# A nanobody against a bacterial metal-dependent hydrolase

The starting design was a nanobody (VHH) modelled against a helix, loop and short strand near the N-terminus of a bacterial metal-dependent hydrolase. All the structures and effects on binding described here came from a structure prediction model, not from the bench.

Target sequence: MQEGGAIDLKMRVIRWSVKLKVNPRIVRVYPMRRKWGSCSSAGVITLAMDLADREPEFRDFVIAHELLHLRYPHHSRLFKAIMTMHIPNWRKRDAQR

Starting nanobody: QLQLVESGGGLVQAGGSMRLSCAASGTFTDGAMGWHRQAPGKQRELVAKIFGDETEYDDSVKGRFTISRDNTKNTVYLQMNSLKVEDTAVYYCAALDFSGDLRLYWGQGTQVTVSS

Backbone model:
Amino acid sequence: MQEGGAIDLKMRVIRWSVKLKVNPRIVRVYPMRRKWGSCSSAGVITLAMDLADREPEFRDFVIAHELLHLRYPHHSRLFKAIMTMHIPNWRKRDAQR
Amino acid sequence: QLQLVESGGGLVQAGGSMRLSCAASGTFTDGAMGWHRQAPGKQRELVAKIFGDETEYDDSVKGRFTISRDNTKNTVYLQMNSLKVEDTAVYYCAALDFSGDLRLYWGQGTQVTVSS
Repeated sequence: MQEGGAIDLKMRVIRWSVKLKVNPRIVRVYPMRRKWGSCSSAGVITLAMDLADREPEFRDFVIAHELLHLRYPHHSRLFKAIMTMHIPNWRKRDAQR
Repeated sequence: QLQLVESGGGLVQAGGSMRLSCAASGTFTDGAMGWHRQAPGKQRELVAKIFGDETEYDDSVKGRFTISRDNTKNTVYLQMNSLKVEDTAVYYCAALDFSGDLRLYWGQGTQVTVSS
């Protein structure tokens, strides 16, 4: 993965964090074997390095999904409503993760 | 490392105005900046955030508070108008710094007290 791809992912995180009104503690772009991203209870967001090679809509979905877990750890009705408001059809992509 | 220093807090009467400032020093190059507040016995909550030309506000402050940023000085401002007693809190500057890992930094906080 190229350093330019990691920069793009971090920029997308900043823009989504503004839109979703959340603040991650740390965002890392790192090789991940079986996931595109994760969110720890301590506020650490990890994004797969090869996520930068996926289509823009999928990148946005993964980033928004992990950021929203900073406030809503589970897929509650409110989590789902917020996701749907910002990313229509997100459930189809969630099934593909 | 990044250091955030808030200024401008104090005592103000309800209906009044106050401007907070936060200067970022150290290795900060770019990223999002913002303000949070914590009232006694409550969790710290987002007040306003800015990145580039994009801003977001908590609903309780929309129309009354304005966030702005001087990118040449890495300084963020919060103009607070029509202050209410419920705005009383410690206000913290926050920054998501872009250098290396994207990391969240906090200032030490500044007390804003709104008297009736």

Numbering runs sequentially along each chain rather than following an antibody scheme. The binder's CDR2 lay across the target helix, around M11, I14, R15 and V18. CDR3 reached from that helix to the target's R25, I26 and V27, while binder framework residues H36 and L46 met the connecting loop. Each round made one or two replacements in the parent sequence, meaning the best binder up to that point.

## CDR1 and CDR2 along the helix

Round 1 tried G31A in CDR1, and it ranked worse than the parent sequence. The glycine had only grazed target I14, and the alanine variant could not be placed reliably. Glycine may have allowed a backbone shape the loop needed, but so faint a contact did not explain the loss.

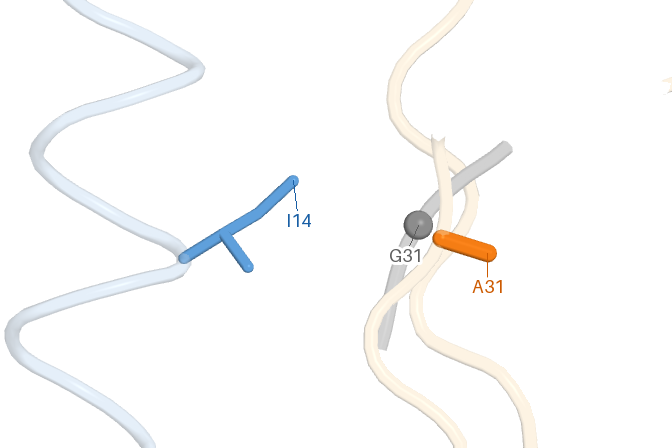
G31A beside target I14, with the old side chain in gray, the new one in orange and target residues in blue. Here and below, any dashes link polar atoms that lie close in one sampled model; only those that persist from model to model count as bonds in the text.

In round 2, F51V in CDR2 was predicted to diminish binding. The phenylalanine had rested against target M11, I14 and R15, whereas valine gave no dependable binding arrangement. A short, branched side chain probably could not cover the stretch of helix that the ring had spanned.

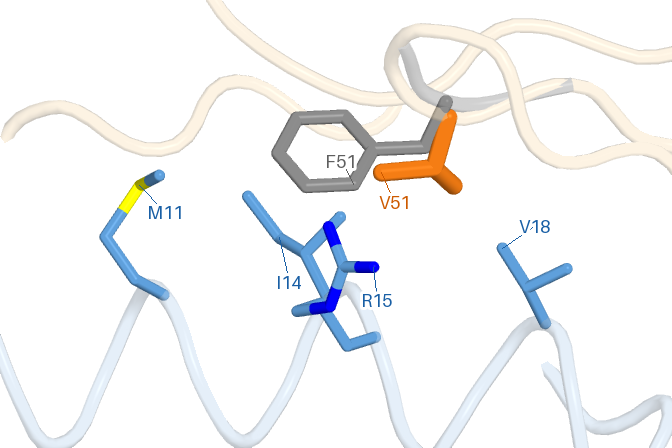
F51V laid onto the parent's pose, with target M11, I14, R15 and V18.

K49Y, the CDR2 replacement in round 3, ranked about the same and was not kept. The lysine had touched target V18 and hydrogen-bonded to S17, N23 and the backbone of V22. With tyrosine, the nanobody took a different pose, its new ring against target I82 and M85. The similar rank therefore did not show that tyrosine could do the lysine's job.

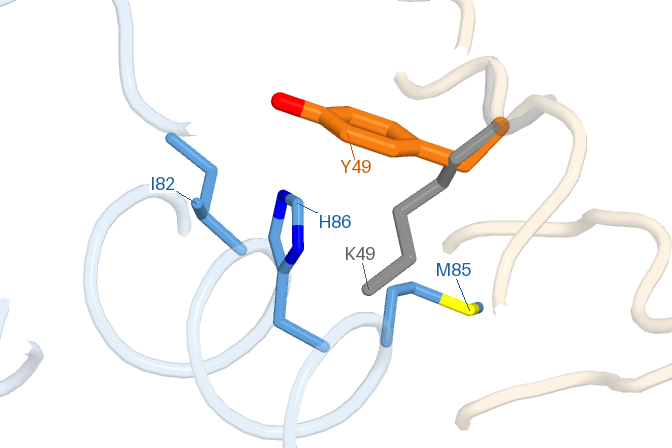
K49Y near target I82, M85 and H86, with the old binder laid onto the new pose.

Round 4 combined A32Y in CDR1 with Y57E in CDR2, leaving the design far less likely to bind, by the model. Binder A32 had brushed target I14, and binder Y57 had made a backbone hydrogen bond to target K21. No convincing complex emerged. The new tyrosine may have crowded the helix, though losing the ring at binder position 57 could also have mattered.

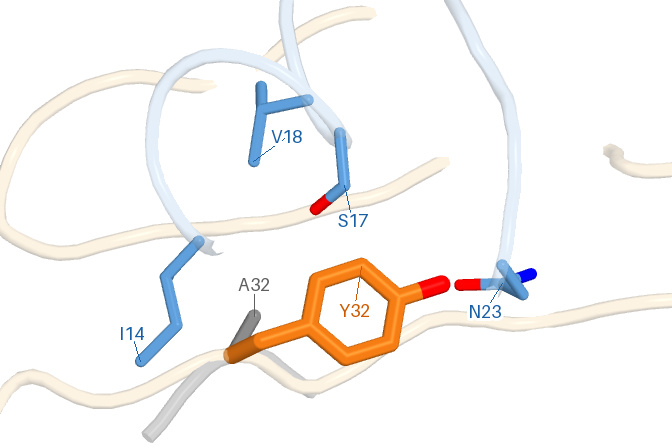
A32Y laid onto the parent's pose, with target I14, S17, V18 and N23.

## The strand edge and the neighbouring helix

Round 5 introduced L104I in CDR3, which was predicted to be severely damaging. The leucine had lain against target N23 and R25, its backbone hydrogen-bonded to that of R25. With isoleucine, the model could not settle on a pose. These side chains are the same size, but isoleucine branches closer to the backbone, which may have disturbed that pairing.

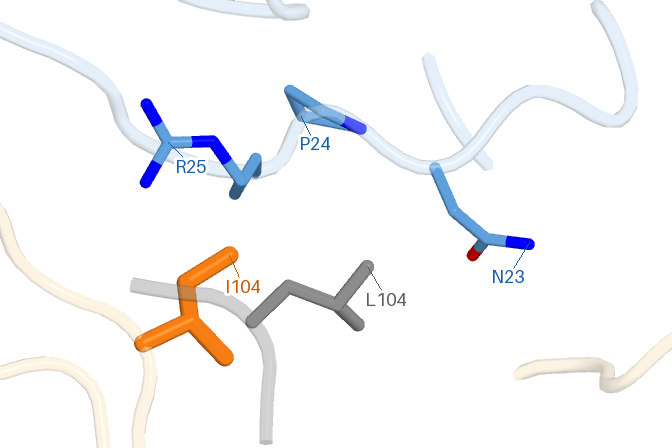
L104I beside target N23, P24 and R25.

The CDR2 pair F51I and E54Y ranked worse in round 6. Binder F51 had covered target M11, I14 and R15, while binder E54 had only skimmed target R15, V18 and K19. The variant's placement was uncertain. The result fitted the earlier suggestion that binder position 51 needed its ring, although the tyrosine's share was unknown.

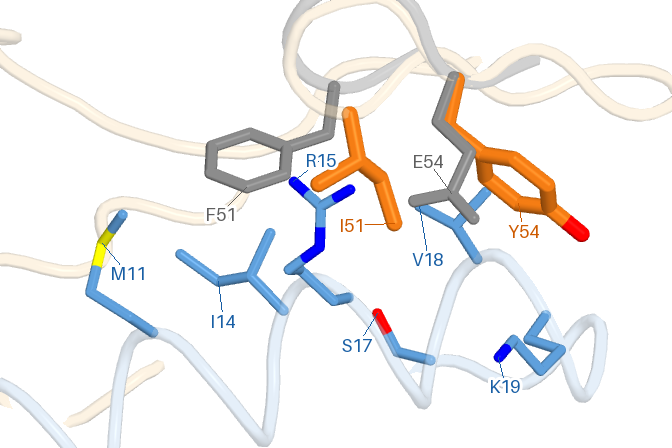
F51I and E54Y laid onto the parent's pose, with target M11, I14, R15, V18 and K19.

Round 7 put G100D and L102W into CDR3 and was predicted to diminish binding sharply. Binder G100 had made a backbone hydrogen bond to target K10. Binder L102 had nestled among target V13, I14 and V27, pairing backbone to backbone with V27. No reliable pose remained. Tryptophan was plausibly too bulky for this hydrophobic spot between helix and strand, but the aspartate could not be cleared of blame.

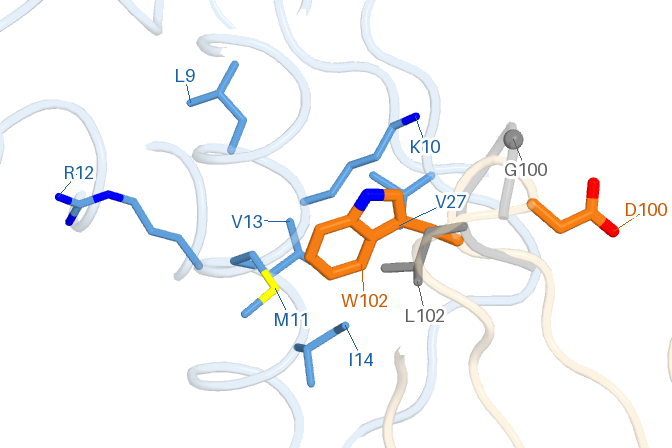
G100D and L102W laid onto the parent's pose, with target K10, V13, I14 and V27.

## The CDR2 turn and the CDR3 side chains

In round 8, D53G in CDR2 ranked better and became the parent sequence. Neither aspartate nor glycine kept up any contact with the target, so the interface offered no direct explanation. Glycine may have eased the turn, or removing a charge may have reduced repulsion within this acidic loop.

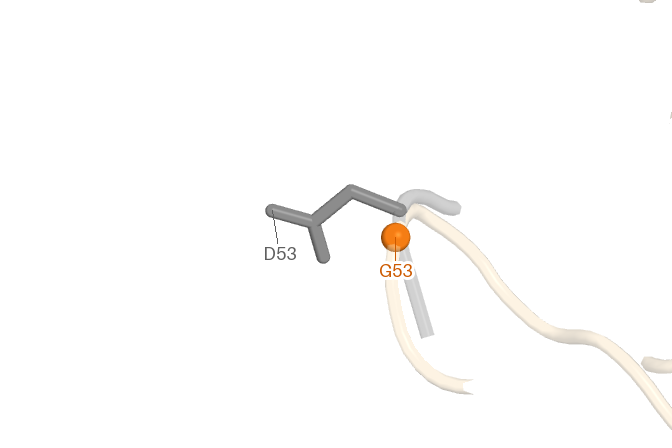
D53G, with no target residue close enough to be drawn.

Round 9 paired E54Y in CDR2 with L96K in CDR3, and the design ranked far worse. Binder E54 had been at the fringe of target R15, V18 and K19, while binder L96 had leaned on target P24. The variant had no trustworthy placement. Setting a charged lysine against a nonpolar proline ring was a plausible cost, though neither replacement was tested alone.

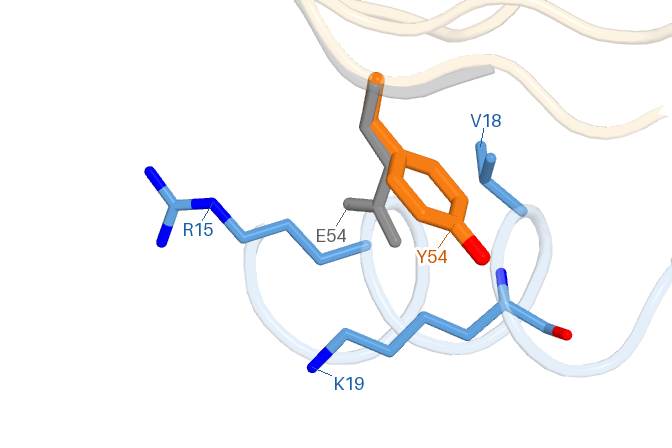
E54Y laid onto the parent's pose, with target R15, V18 and K19.

A32S in CDR1 and F98L in CDR3, tried in round 10, were predicted to boost binding greatly, and both were carried forward. Like the alanine, serine made only glancing contact with target I14 and V18. Leucine kept the phenylalanine's contacts with target K10, M11 and I14 but no longer reached I7. Binder K49 also lost its packing against target S17. These contacts did not account for the gain, although a smaller hydrophobic residue may have let CDR3 sit more comfortably on the helix.

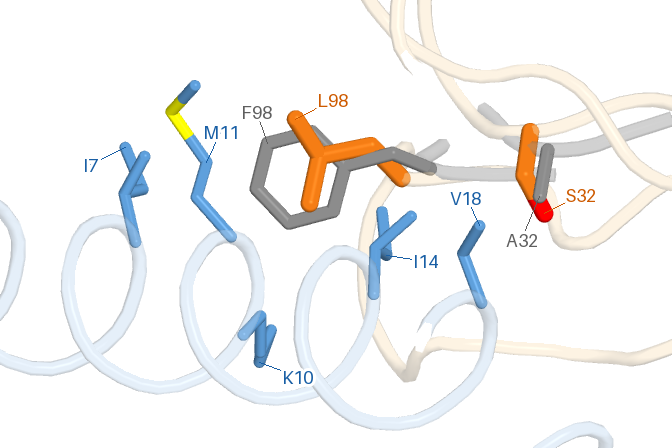
A32S and F98L with target I7, K10, M11, I14 and V18.

Round 11 brought G52E and E56A into CDR2, a combination that was predicted to be advantageous and entered the parent sequence. Binder G52 had lacked any lasting target contact, whereas glutamate formed a salt bridge with target R15. At binder position 56, alanine stayed against target V18 and K21 but gave up a salt bridge to K21. With net charge unchanged, the acid seemed better placed near the arginine, though either replacement could have driven the gain.

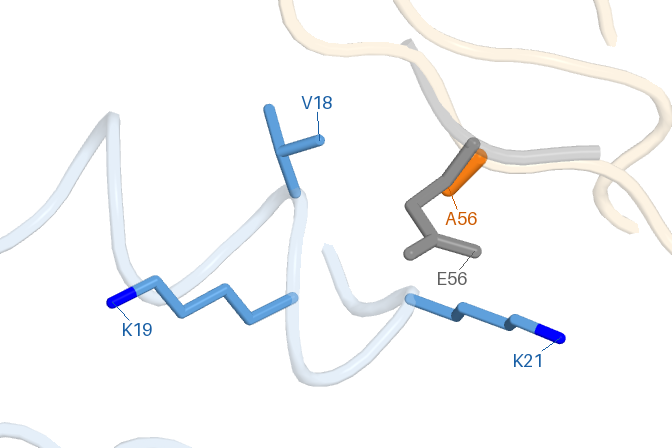
E56A beside target V18, K19 and K21.

In round 12, L98I and G100K in CDR3 were predicted to be tolerated, with no real gain, so the parent sequence stood. Isoleucine retained the leucine's contacts with target K10 and M11 and also touched I14, which the leucine no longer did in this parent. Lysine preserved the glycine's backbone hydrogen bond to target K10, a type of bond that needs no particular side chain. Binder D101 also gained contact with target I26.

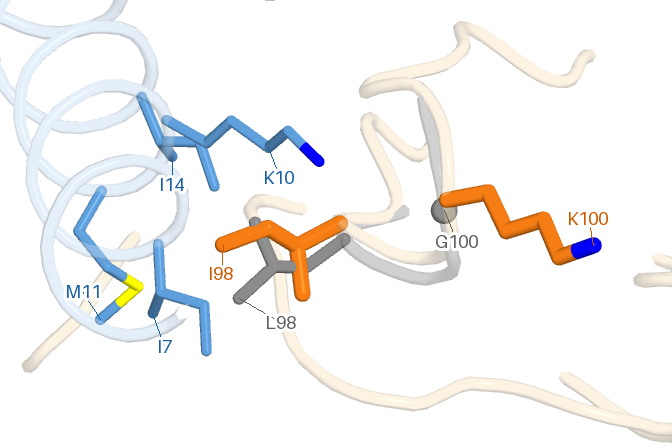
L98I and G100K with target I7, K10, M11 and I14.

## The connecting loop and its flanks

With S32V in CDR1 and L96W in CDR3, the round 13 design was much less likely to bind, by the model. Valine pressed on target M11 and I14, where serine had hardly reached I14. Tryptophan also lay against target I14, instead of the leucine's partner, P24. Binder L46 shifted from target K21 to V18, and binder K49 lost its hydrogen bonds to target V22 and N23. The added bulk at the helix apparently pried the binder away from the loop.

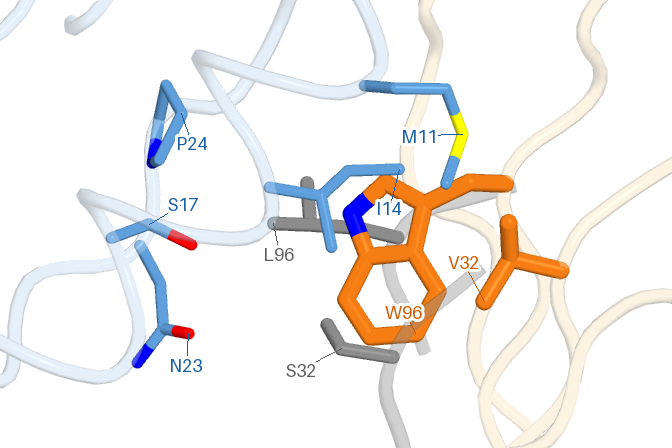
S32V and L96W with target M11, I14, S17, N23 and P24.

Round 14 tested F51I in CDR2 with L104F in CDR3, and it ranked far worse. Binder F51 had again covered target M11, I14 and R15, while binder L104 had fitted against target N23, P24 and R25 and paired with the R25 backbone. The model found no firm placement for the variant. Both positions had already been sensitive to single replacements, so both may have contributed.

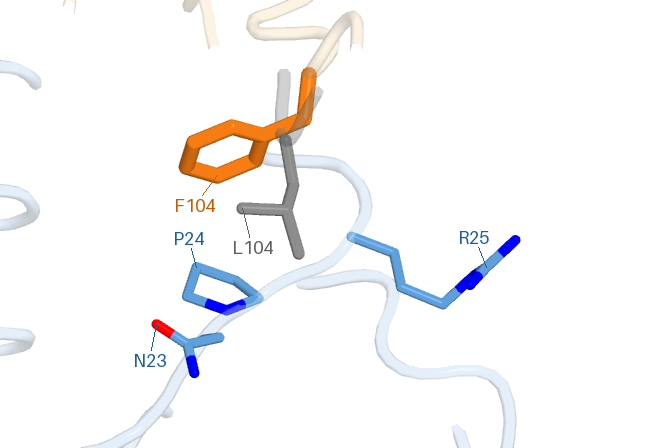
L104F beside target N23, P24 and R25.

K49V in CDR2 and R103V in CDR3 left the rank about level in round 15 and were not adopted. Binder V49 still touched target V18 but lacked the lysine's hydrogen bonds to S17, V22 and N23. Binder R103 had rested on target I26, close to the similarly positive R28, whereas valine merely brushed R25. Either those hydrogen bonds were dispensable, or relief from charge repulsion offset their loss.

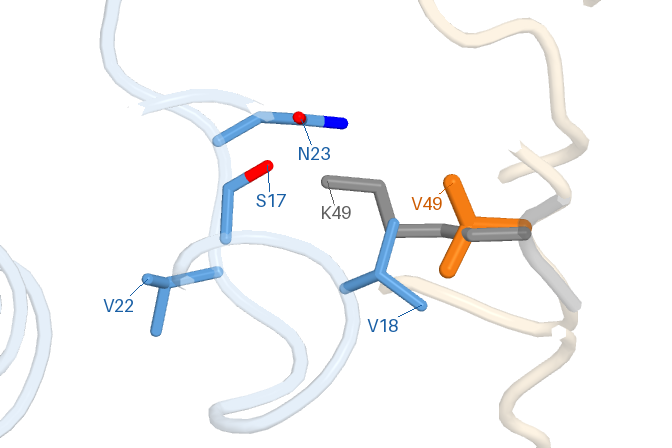
K49V with target S17, V18, V22 and N23.

Round 16 combined S32A in CDR1 with E54D in CDR2, which was predicted to be neutral and left the parent sequence unchanged. Alanine grazed target I14 just as serine had. Aspartate formed a salt bridge with target R15, whereas the glutamate had only skimmed V18. The tolerated return to alanine hinted that F98L had mattered more in round 10, but the new salt bridge could have masked a loss.

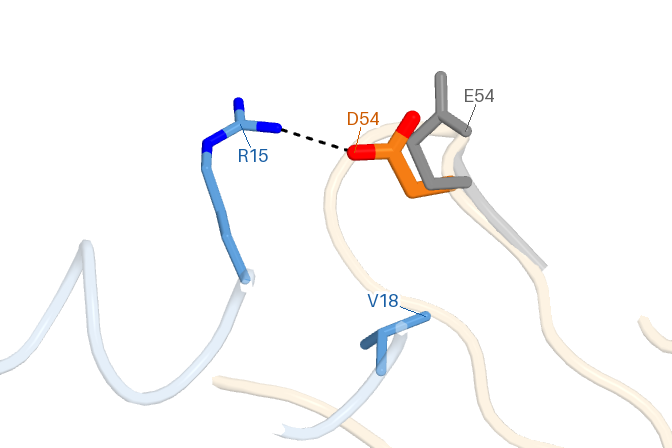
E54D beside target R15 and V18.

In round 17, K49Y in CDR2 and L102Q in CDR3 were predicted to be highly damaging. As in round 3, the pose changed, and tyrosine left the lysine's partners, this time for target I82, M85 and H86. Glutamine scarcely reached target K80 and R91, and the leucine's contacts with V13, I14 and V27 were gone, along with its backbone pairing. K49Y alone had been neutral in an earlier parent, so losing the hydrophobic leucine was the likelier cause.

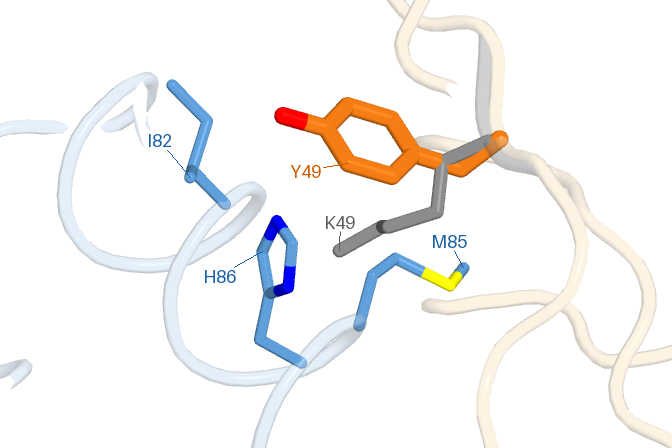
K49Y near target I82, M85 and H86, with the old binder superimposed on the new pose.

## The interface as a whole

The best design came from round 11. It carried A32S, G52E, D53G, E56A and F98L, ranked far better than the start, and had a confidently predicted interface.

Final nanobody: QLQLVESGGGLVQAGGSMRLSCAASGTFTDGSMGWHRQAPGKQRELVAKIFEGETAYDDSVKGRFTISRDNTKNTVYLQMNSLKVEDTAVYYCAALDLSGDLRLYWGQGTQVTVSS

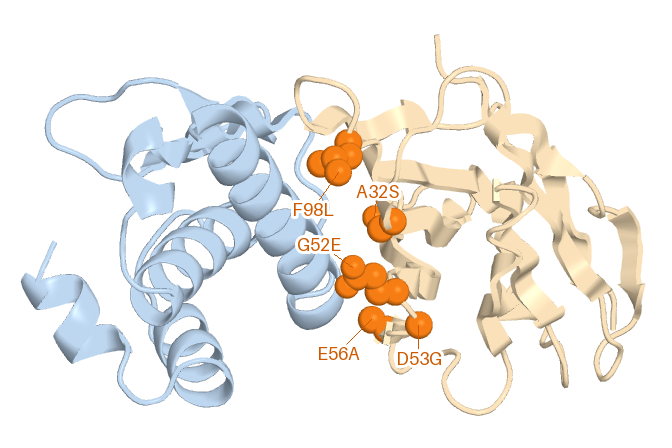
The final complex, with the target in pale blue, the binder in pale orange and side chains that differ from the start as orange spheres.

The predictions favored closely fitted hydrophobic side chains on this target. These were an aromatic ring at binder position 51 over target M11, I14 and R15, and leucines at binder positions 102 and 104, where CDR3 paired with the backbone of target V27 and R25. They also favored leucine at binder position 96 against target P24, and leucine or isoleucine at binder position 98 by target K10 and M11. Among these, only positions 51 and 104 were tested singly.

Around that core, the preferred binders had glycine at 31 and 53, serine or alanine at 32, and alanine at 56 together with a glutamate at 52 facing target R15. Binder positions 49, 100 and 103 allowed some variation, although tyrosine at 49 accompanied a move to another site both times. The predictions argued against adding bulk beside target I14, putting polar or charged residues in place of the CDR3 leucines, and assuming that even isoleucine could stand in for leucine at binder position 104.